# Side-chain substitutions in a minibinder against a helix-turn-helix regulator

The target is a bacterial helix-turn-helix transcriptional regulator.

Target sequence: MKEGTVELPGNCRLTSNYDVLQWDVREGCEVRQILDRIADKWSLLVIALLDKRTMRFAELLRSIEGVSKRMLTTTLRQLERDGIVERTVYPTVPPKVEYNLTPLGNSLHETVQALVIWTEANQAKIAEARSRYETRQGEGV

Starting binder sequence: MSPLERLMQTLRVSLKEAAKQGYTFEEAMDLVDDLVWPFYATEVEDPEISEENEAEAEAIISIGKVLYRKYHAEELAERAKNQ

Structure prediction before any mutation:
């Protein structure tokens, strides 16, 4: 039964065109809420690191410079709740707790990868723009 | 048995076995992190880790350090006795 406690998001567009202004207006559109949860630096880095691999918490922690244990814990919980990351507990002794991308997570990773590729290609342009901005701020006392 | 008591029992069993398997101190501490932090991700209903929960997790990790050093020493003593 698809009624009851879970309500599926509705169509966020009135036309084929992308329209950010409709996100909070259209009934059942949750795009803003989803982006608020998953489009942050820690979530994006976790998704990127889990590309075609399984990792434990400690491995993720060492791989993400500057992330705290608290922030990584929160990030992994949110990604698991949204069905992007799967947590698997193997009942060995010692037990293993591992994380991997779900099929939904793999789909999202394709978008994250495109963003990373864009970022890598444009690092110099961004650095130059930042340098110019800082120069103008120094001049505009 | 409460969820926290279950975590502590798992931690004791796991660290004793890790000592028997020859884990380095670093490997054992990775194991502690792997067990403790996901517990606070899935065993509590708080959508974010509170400062209180973080402090509790760090205290459990500190206990894990003491436990591992104890079990490691016991394992070394046991191996020396059997040589």
């Amino acid at each position: 039964m698809k009624e009851g406690t879970v309500e599926l998001p509705g169509n966020c567009r009135l036309t084929s065109n992308y329209d950010v202004l409709q996100w909070d207006v259209r009934e059942g559109c949750e795009v803003r809420q989803i982006l608020d949860r998953i489009a942050d630096k820690w979530s994006l880095l976790v998704i990127a690191l889990l590309d075609k691999r399984t990792m434990r918490f400690a491995e993720l922690l060492r791989s993400i410079e500057g992330v705290s244990k608290r922030m990584l814990t929160t990030t992994l919980r949110q990604l698991e709740r949204d069905g992007i990351v799967e947590r698997t507990v193997y009942p060995t002794v010692p037990p293993k707790v591992e994380y991997n991308l779900t099929p939904l997570g793999n789909s999202l990773h394709e978008t994250v990868q495109a963003l990373v590729i864009w970022t890598e290609a444009n690092q110099a342009k961004i650095a130059e723009a930042r340098s110019r901005y800082e120069t103008r701020q120094g001049e505009g006392v | 048995m409460s969820p926290l008591e279950r975590l502590m029992q798992t931690l004791r069993v796991s660290l004793k076995e890790a000592a028997k398997q020859g884990y380095t101190f670093e490997e054992a501490m990775d194991l502690v992190d792997d067990l403790v932090w996901p517990f606070y991700a899935t065993e509590v209903e708080d959508p974010e880790i509170s400062e209180e929960n973080e402090a509790e997790a760090e205290a459990i990790i500190s206990i894990g350090k003491v436990l591992y050093r104890k079990y490691h020493a016991e394992e070394l003593a046991e191996r020396a006795k059997n040589q």

Every structure and binding effect described here is computed rather than measured.

## 1. S14→M + D33→F + W37→D

Given S14→M + D33→F + W37→D, the variant is expected to fall far short of the starting design in binding. Originally, binder S14 meets target P94, D33 pairs with target K69, and W37 lies against target F57 and K69. The variant has no reliable placement. Losing a charge pair and an aromatic surface could both matter, but their effects are not separated.

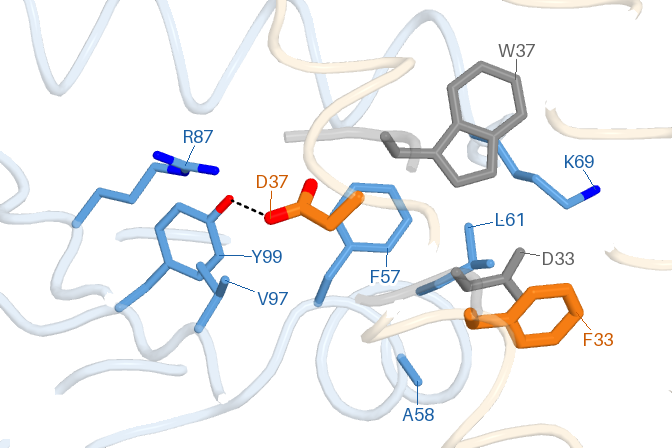
W37→D and D33→F near target F57 and K69, with old side chains gray, new ones orange and target residues blue. In every panel, a dashed line is a polar contact in that particular model; the text goes by what most predictions agree on, which may be fewer bonds.

## 2. P47→Y

The P47→Y variant is predicted to bind about as tightly as the starting design, which is retained. The loop proline only grazes the target, whereas tyrosine reaches target Q78 and R81 and forms a backbone hydrogen bond with T74. Elsewhere, binder Q21 gains a hydrogen bond to target V93 while binder T10 leaves target P95, so gains and losses may cancel.

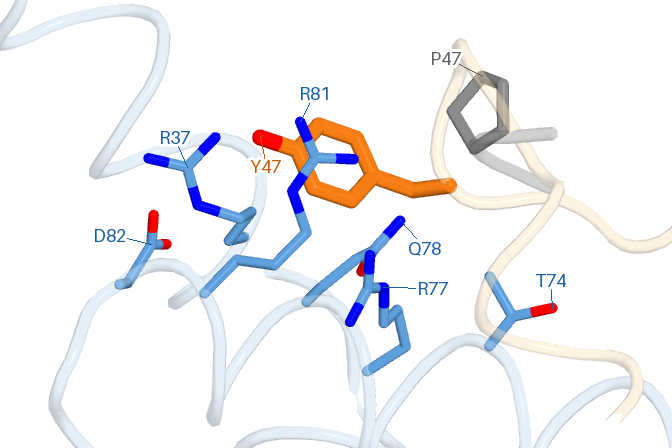
P47→Y with target T74, Q78 and R81.

## 3. D30→H

Predicted binding strength for D30→H is far lower than for the starting design. In the binder's second helix, D30 touches target A58 and forms a salt bridge with R62. Histidine lacks the negative charge, which plausibly explains why the complex can no longer be modelled with confidence.

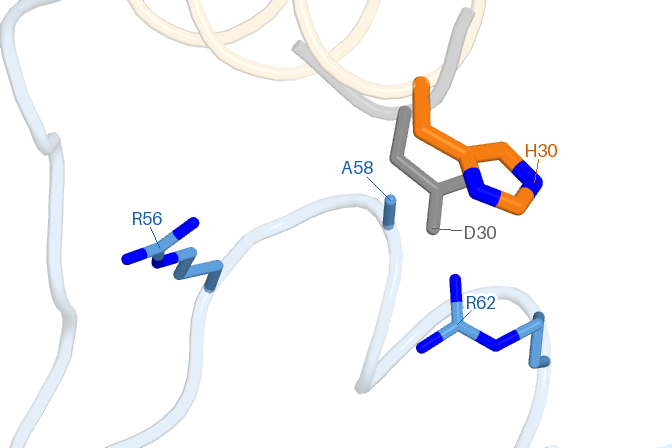
D30→H with target R56, A58 and R62.

## 4. W37→V + E48→Q + E51→D

Placed in the starting design, W37→V + E48→Q + E51→D shifts predicted binding unfavorably, and the binder's position becomes uncertain. The two glutamates only skim target T74 and R70. Suspicion therefore falls on valine, too small to cover target F57 and K69 as tryptophan does, although it is not tested alone.

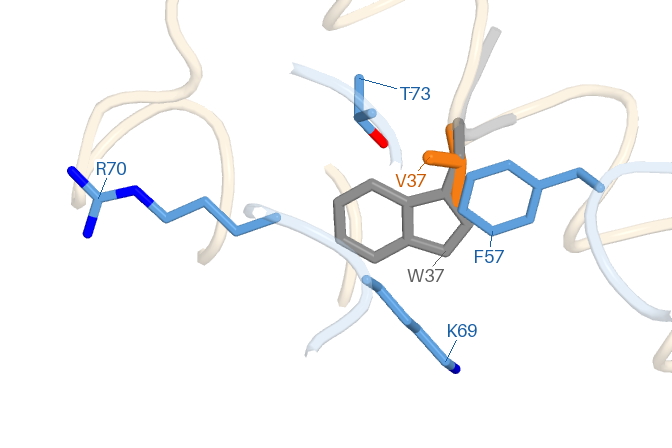
W37→V, laid onto the earlier design's pose, with target F57 and K69.

## 5. L35→M + Y40→R + E58→G

With L35→M + Y40→R + E58→G, binding is expected to fall short of the starting design's. Binder L35 rests against target P95, while Y40 lies marginally near target R77 and E58 near K69. No dependable arrangement emerges. Arginine may repel R77, and glycine may loosen the binder's third helix.

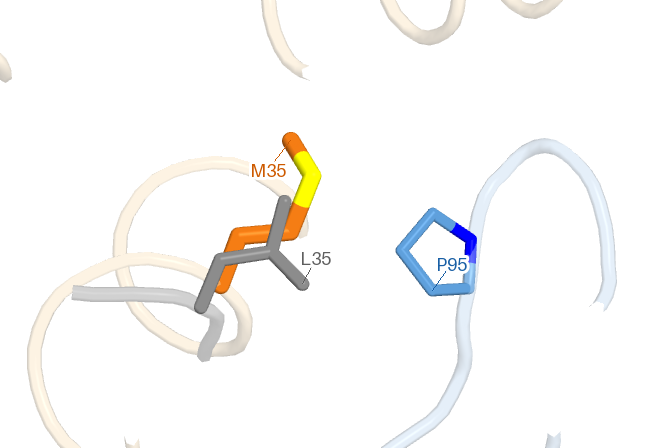
L35→M with target P95.

## 6. D30→M + D34→Q + S50→D

The D30→M + D34→Q + S50→D variant is predicted to bind much less tightly than the starting design, and finds no convincing position. Binder D30 and D34 form salt bridges with target R62 and R56, and D34 also hydrogen-bonds to the backbone of target F57 and A58. Neutralizing both probably matters more than changing S50, which hardly reaches target R70.

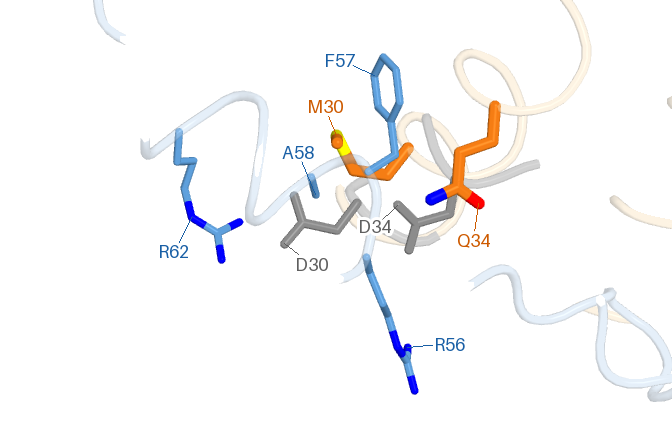
D34→Q and D30→M with target R56, F57, A58 and R62.

## 7. S14→L

Computed binding for S14→L is far weaker than for the starting design. Serine in the binder's first helix sits against target P94, and with leucine the docking is unresolved. Since the variant containing methionine here also fares badly, the space probably suits only a small side chain.

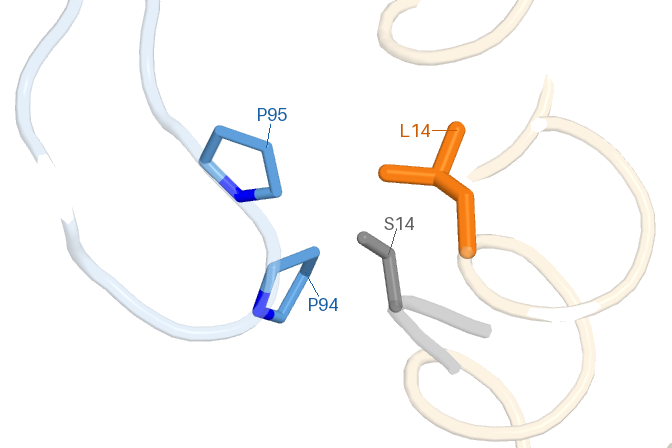
S14→L with target P94 and P95.

## 8. Y23→W + T42→I + V44→S

Introducing Y23→W + T42→I + V44→S shifts predicted binding favorably, and this variant becomes the best design so far. Tryptophan settles against target P94, which tyrosine scarcely reaches. Isoleucine keeps threonine's contact with target R87, offering a more hydrophobic surface. At binder position 44, a glancing contact with target R77 becomes a backbone hydrogen bond. Any of these could contribute.

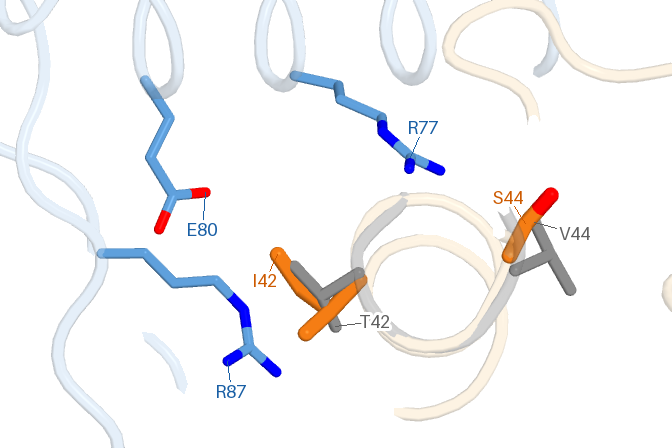
T42→I and V44→S with target R77, E80 and R87.

## 9. T10→I + W37→Q + I49→W

Given T10→I + W37→Q + I49→W, the variant is expected to bind more weakly than the best design so far. Glutamine keeps target F57, meets T73 and hydrogen-bonds to Y99, but gives up K69. Binder position 10 loses target P95, and position 49 loses R70 and T73. The binder also shifts, separating its D34 from target R56 and its L35 from P95, losses that apparently outweigh the new hydrogen bond.

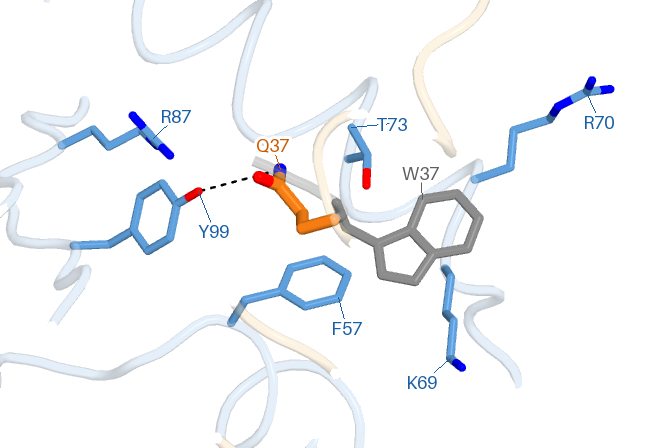
W37→Q with target F57, K69, T73 and Y99.

## 10. A41→L

The A41→L variant is predicted to bind far less tightly than the best design so far. Like alanine, leucine touches target R77 and keeps the backbone hydrogen bond to it, and it adds contact with T73. These contacts do not explain the decline, though crowding is possible.

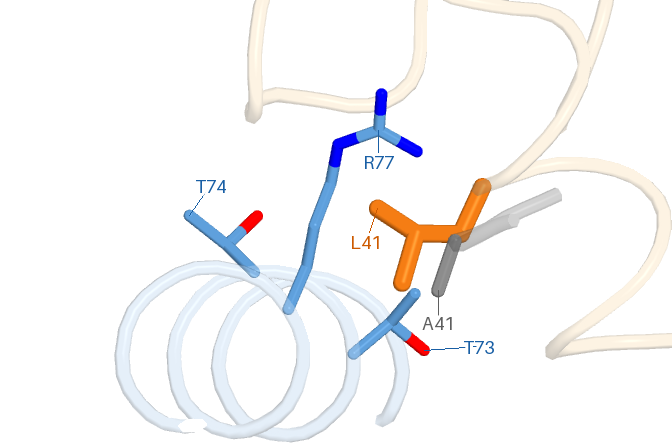
A41→L with target T73, T74 and R77.

## 11. A41→L + E43→M + S62→N

Modelled binding for A41→L + E43→M + S62→N is lower than for the best design so far. Leucine now touches target L76 as well as T73 and R77. Binder positions 43 and 62 make no lasting target contact before or after, so it is unclear why the penalty is milder than for leucine alone.

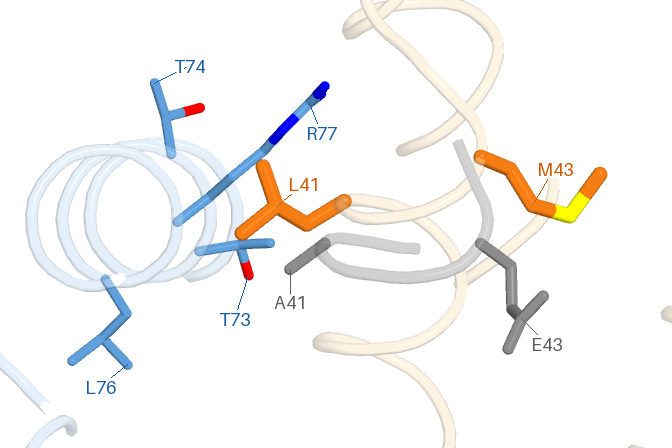
A41→L and E43→M with target T73, L76 and R77.

## 12. P47→E

Placed in the best design so far, P47→E shifts predicted binding unfavorably. Proline brushes target T74, R77, Q78 and R81, while glutamate brushes only T74 and Q78. It finds no charged partner here that might compensate for the loss of proline's rigidity.

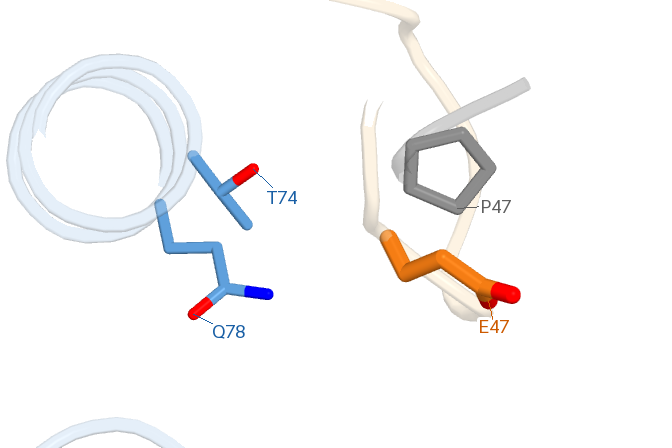
P47→E with target T74 and Q78, the old binder laid onto the new pose.

## 13. P38→L

Given P38→L, the variant is expected to surpass the best design so far, and it is carried forward. Proline contacts target V97, and leucine extends to R87 as well, probably filling the space better while regularizing the binder's second helix. Binder W37 gains target R70, P47 gains a backbone hydrogen bond with target R77, and E58 pairs with target K69. Binder T10 and A41 lose their packing against target P95 and R77, respectively.

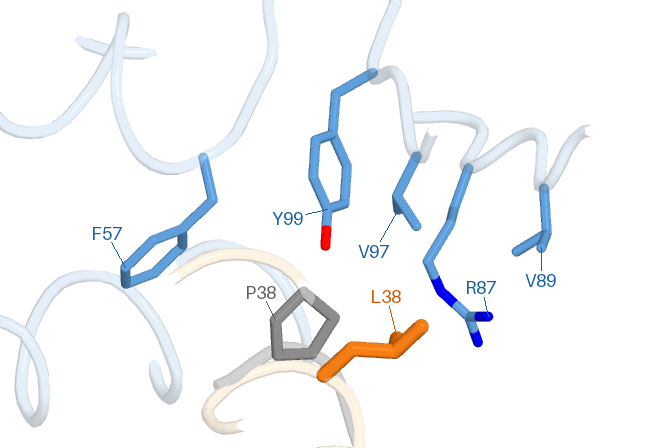
P38→L with target F57, R87, V89 and V97.

## 14. D46→E

The D46→E variant is predicted to bind about as tightly as the best design so far, and is not adopted. The hydrogen bond from this loop position to target R77 uses the backbone, which may explain why a longer side chain is tolerated. Binder S44 gains a hydrogen bond to R77 without evident benefit.

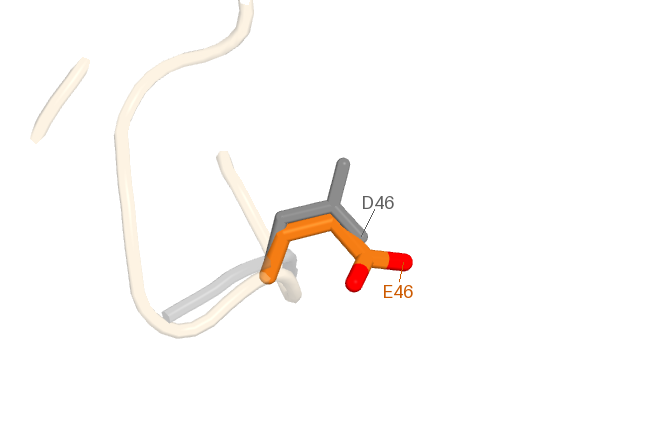
D46→E, with no target residue close enough to be drawn.

## 15. E58→R

Predicted binding strength for E58→R is lower than for the best design so far. Glutamate in the binder's third helix forms a salt bridge with target K69, whereas arginine holds no stable contact. Reversing the charge probably exchanges attraction for repulsion.

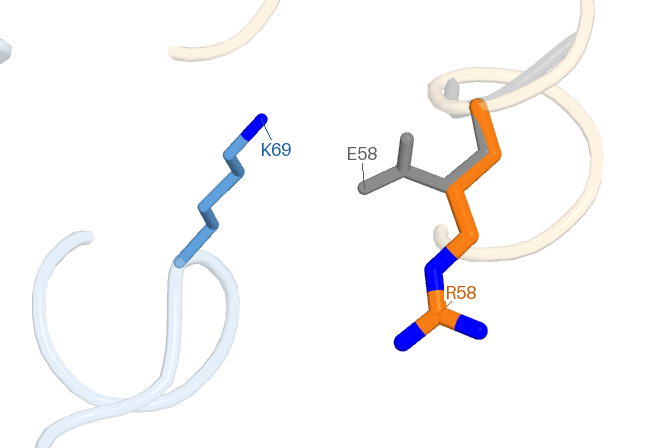
E58→R with target K69.

## 16. A18→E + E48→T + E58→M

Together, A18→E + E48→T + E58→M shift predicted binding sharply downward from the best design so far, leaving no trustworthy model of the complex. Methionine cannot reproduce the salt bridge to target K69. Binder A18 and E48 are peripheral, lying near target P94 and R70 respectively, but their substitutions may share the blame.

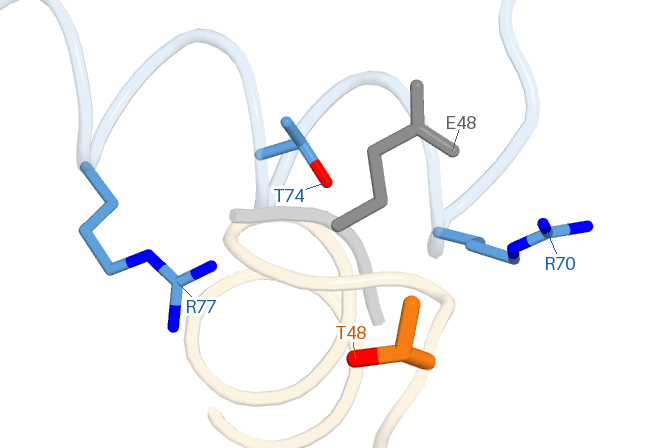
E48→T, laid onto the earlier design's pose, with target R70, T74 and R77.

## 17. E17→D

With E17→D, the variant is expected to fall short of the best design so far in binding. Glutamate in the binder's first helix spans target V93 and P94, but aspartate reaches only V93. The charge is unchanged, so side-chain length appears to matter.

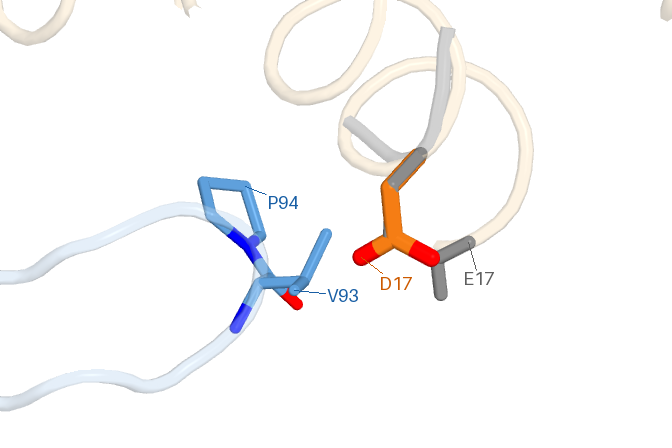
E17→D with target V93 and P94.

## 18. D34→N + L35→M + E58→K

The D34→N + L35→M + E58→K variant is predicted to bind much less tightly than the best design so far, and its placement is unreliable. It removes the acidic partners of target R56 and K69 and alters the side chain facing target P95. The charge changes are likely culprits, though their individual shares are unknown.

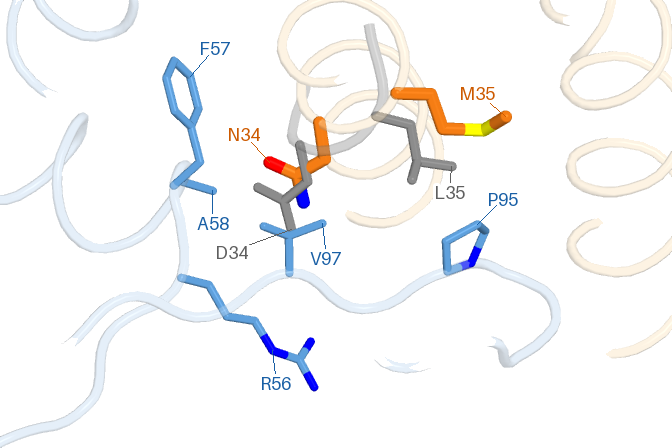
D34→N and L35→M with target R56, A58 and P95.

## 19. P47→E

Computed binding for P47→E, now alongside binder L38, is level with the best design so far, and proline is kept. Glutamate preserves the backbone hydrogen bond to target R77 and adds a hydrogen bond to Q78 and a salt bridge with R81. These partners may offset the cost seen in variant 12, suggesting that the effect depends on the surrounding design.

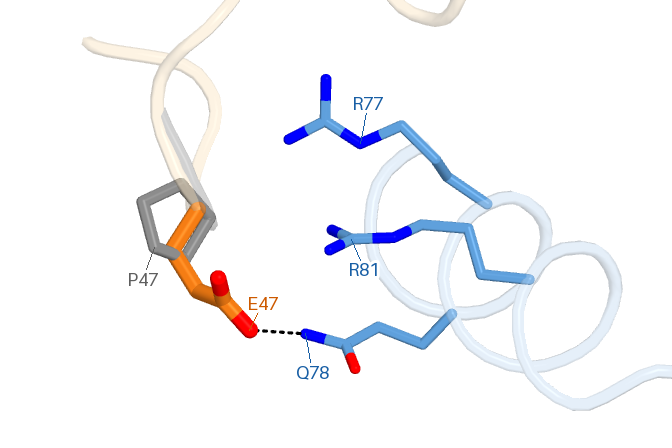
P47→E with target R77, Q78 and R81.

## What the predictions favor

The best design overall is variant 13, which carries Y23→W + P38→L + T42→I + V44→S. It has a confidently modelled interface and is predicted to bind far better than the starting design.

Final binder sequence: MSPLERLMQTLRVSLKEAAKQGWTFEEAMDLVDDLVWLFYAIESEDPEISEENEAEAEAIISIGKVLYRKYHAEELAERAKNQ

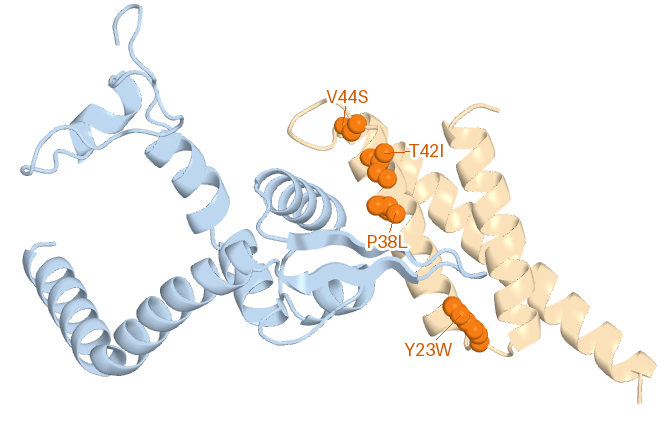
The final complex, with the target pale blue, the binder pale orange and side chains that differ from the start as orange spheres.

The predictions favor acidic binder residues opposite the target's positive charges: D30 at R62, D34 at R56, D33 and E58 at K69, and E54 at R70. Single substitutions support this at binder positions 30 and 58.

They also favor hydrophobic side chains fitted to the target's surface. Binder W37 covers target F57, K69, R70 and T73, with I49 also meeting the last two. Binder L38 and I42 meet target R87, and L38 also reaches V97. The target's V93–P95 loop is cradled by binder W23, L31 and L35, together with a small S14 and a long E17. Target R77 is held largely through the binder's backbone at positions 41, 44, 46 and 47.

The changes to avoid, by these predictions, are bulk at binder positions 14 and 41, a shorter side chain at 17, and loss of the acidic partners. Replacing W37 also looks unfavorable, although it is only tried in combination. Extra contacts at positions 41 and 47 bring no predicted gain, so reaching more of the target is not enough in itself.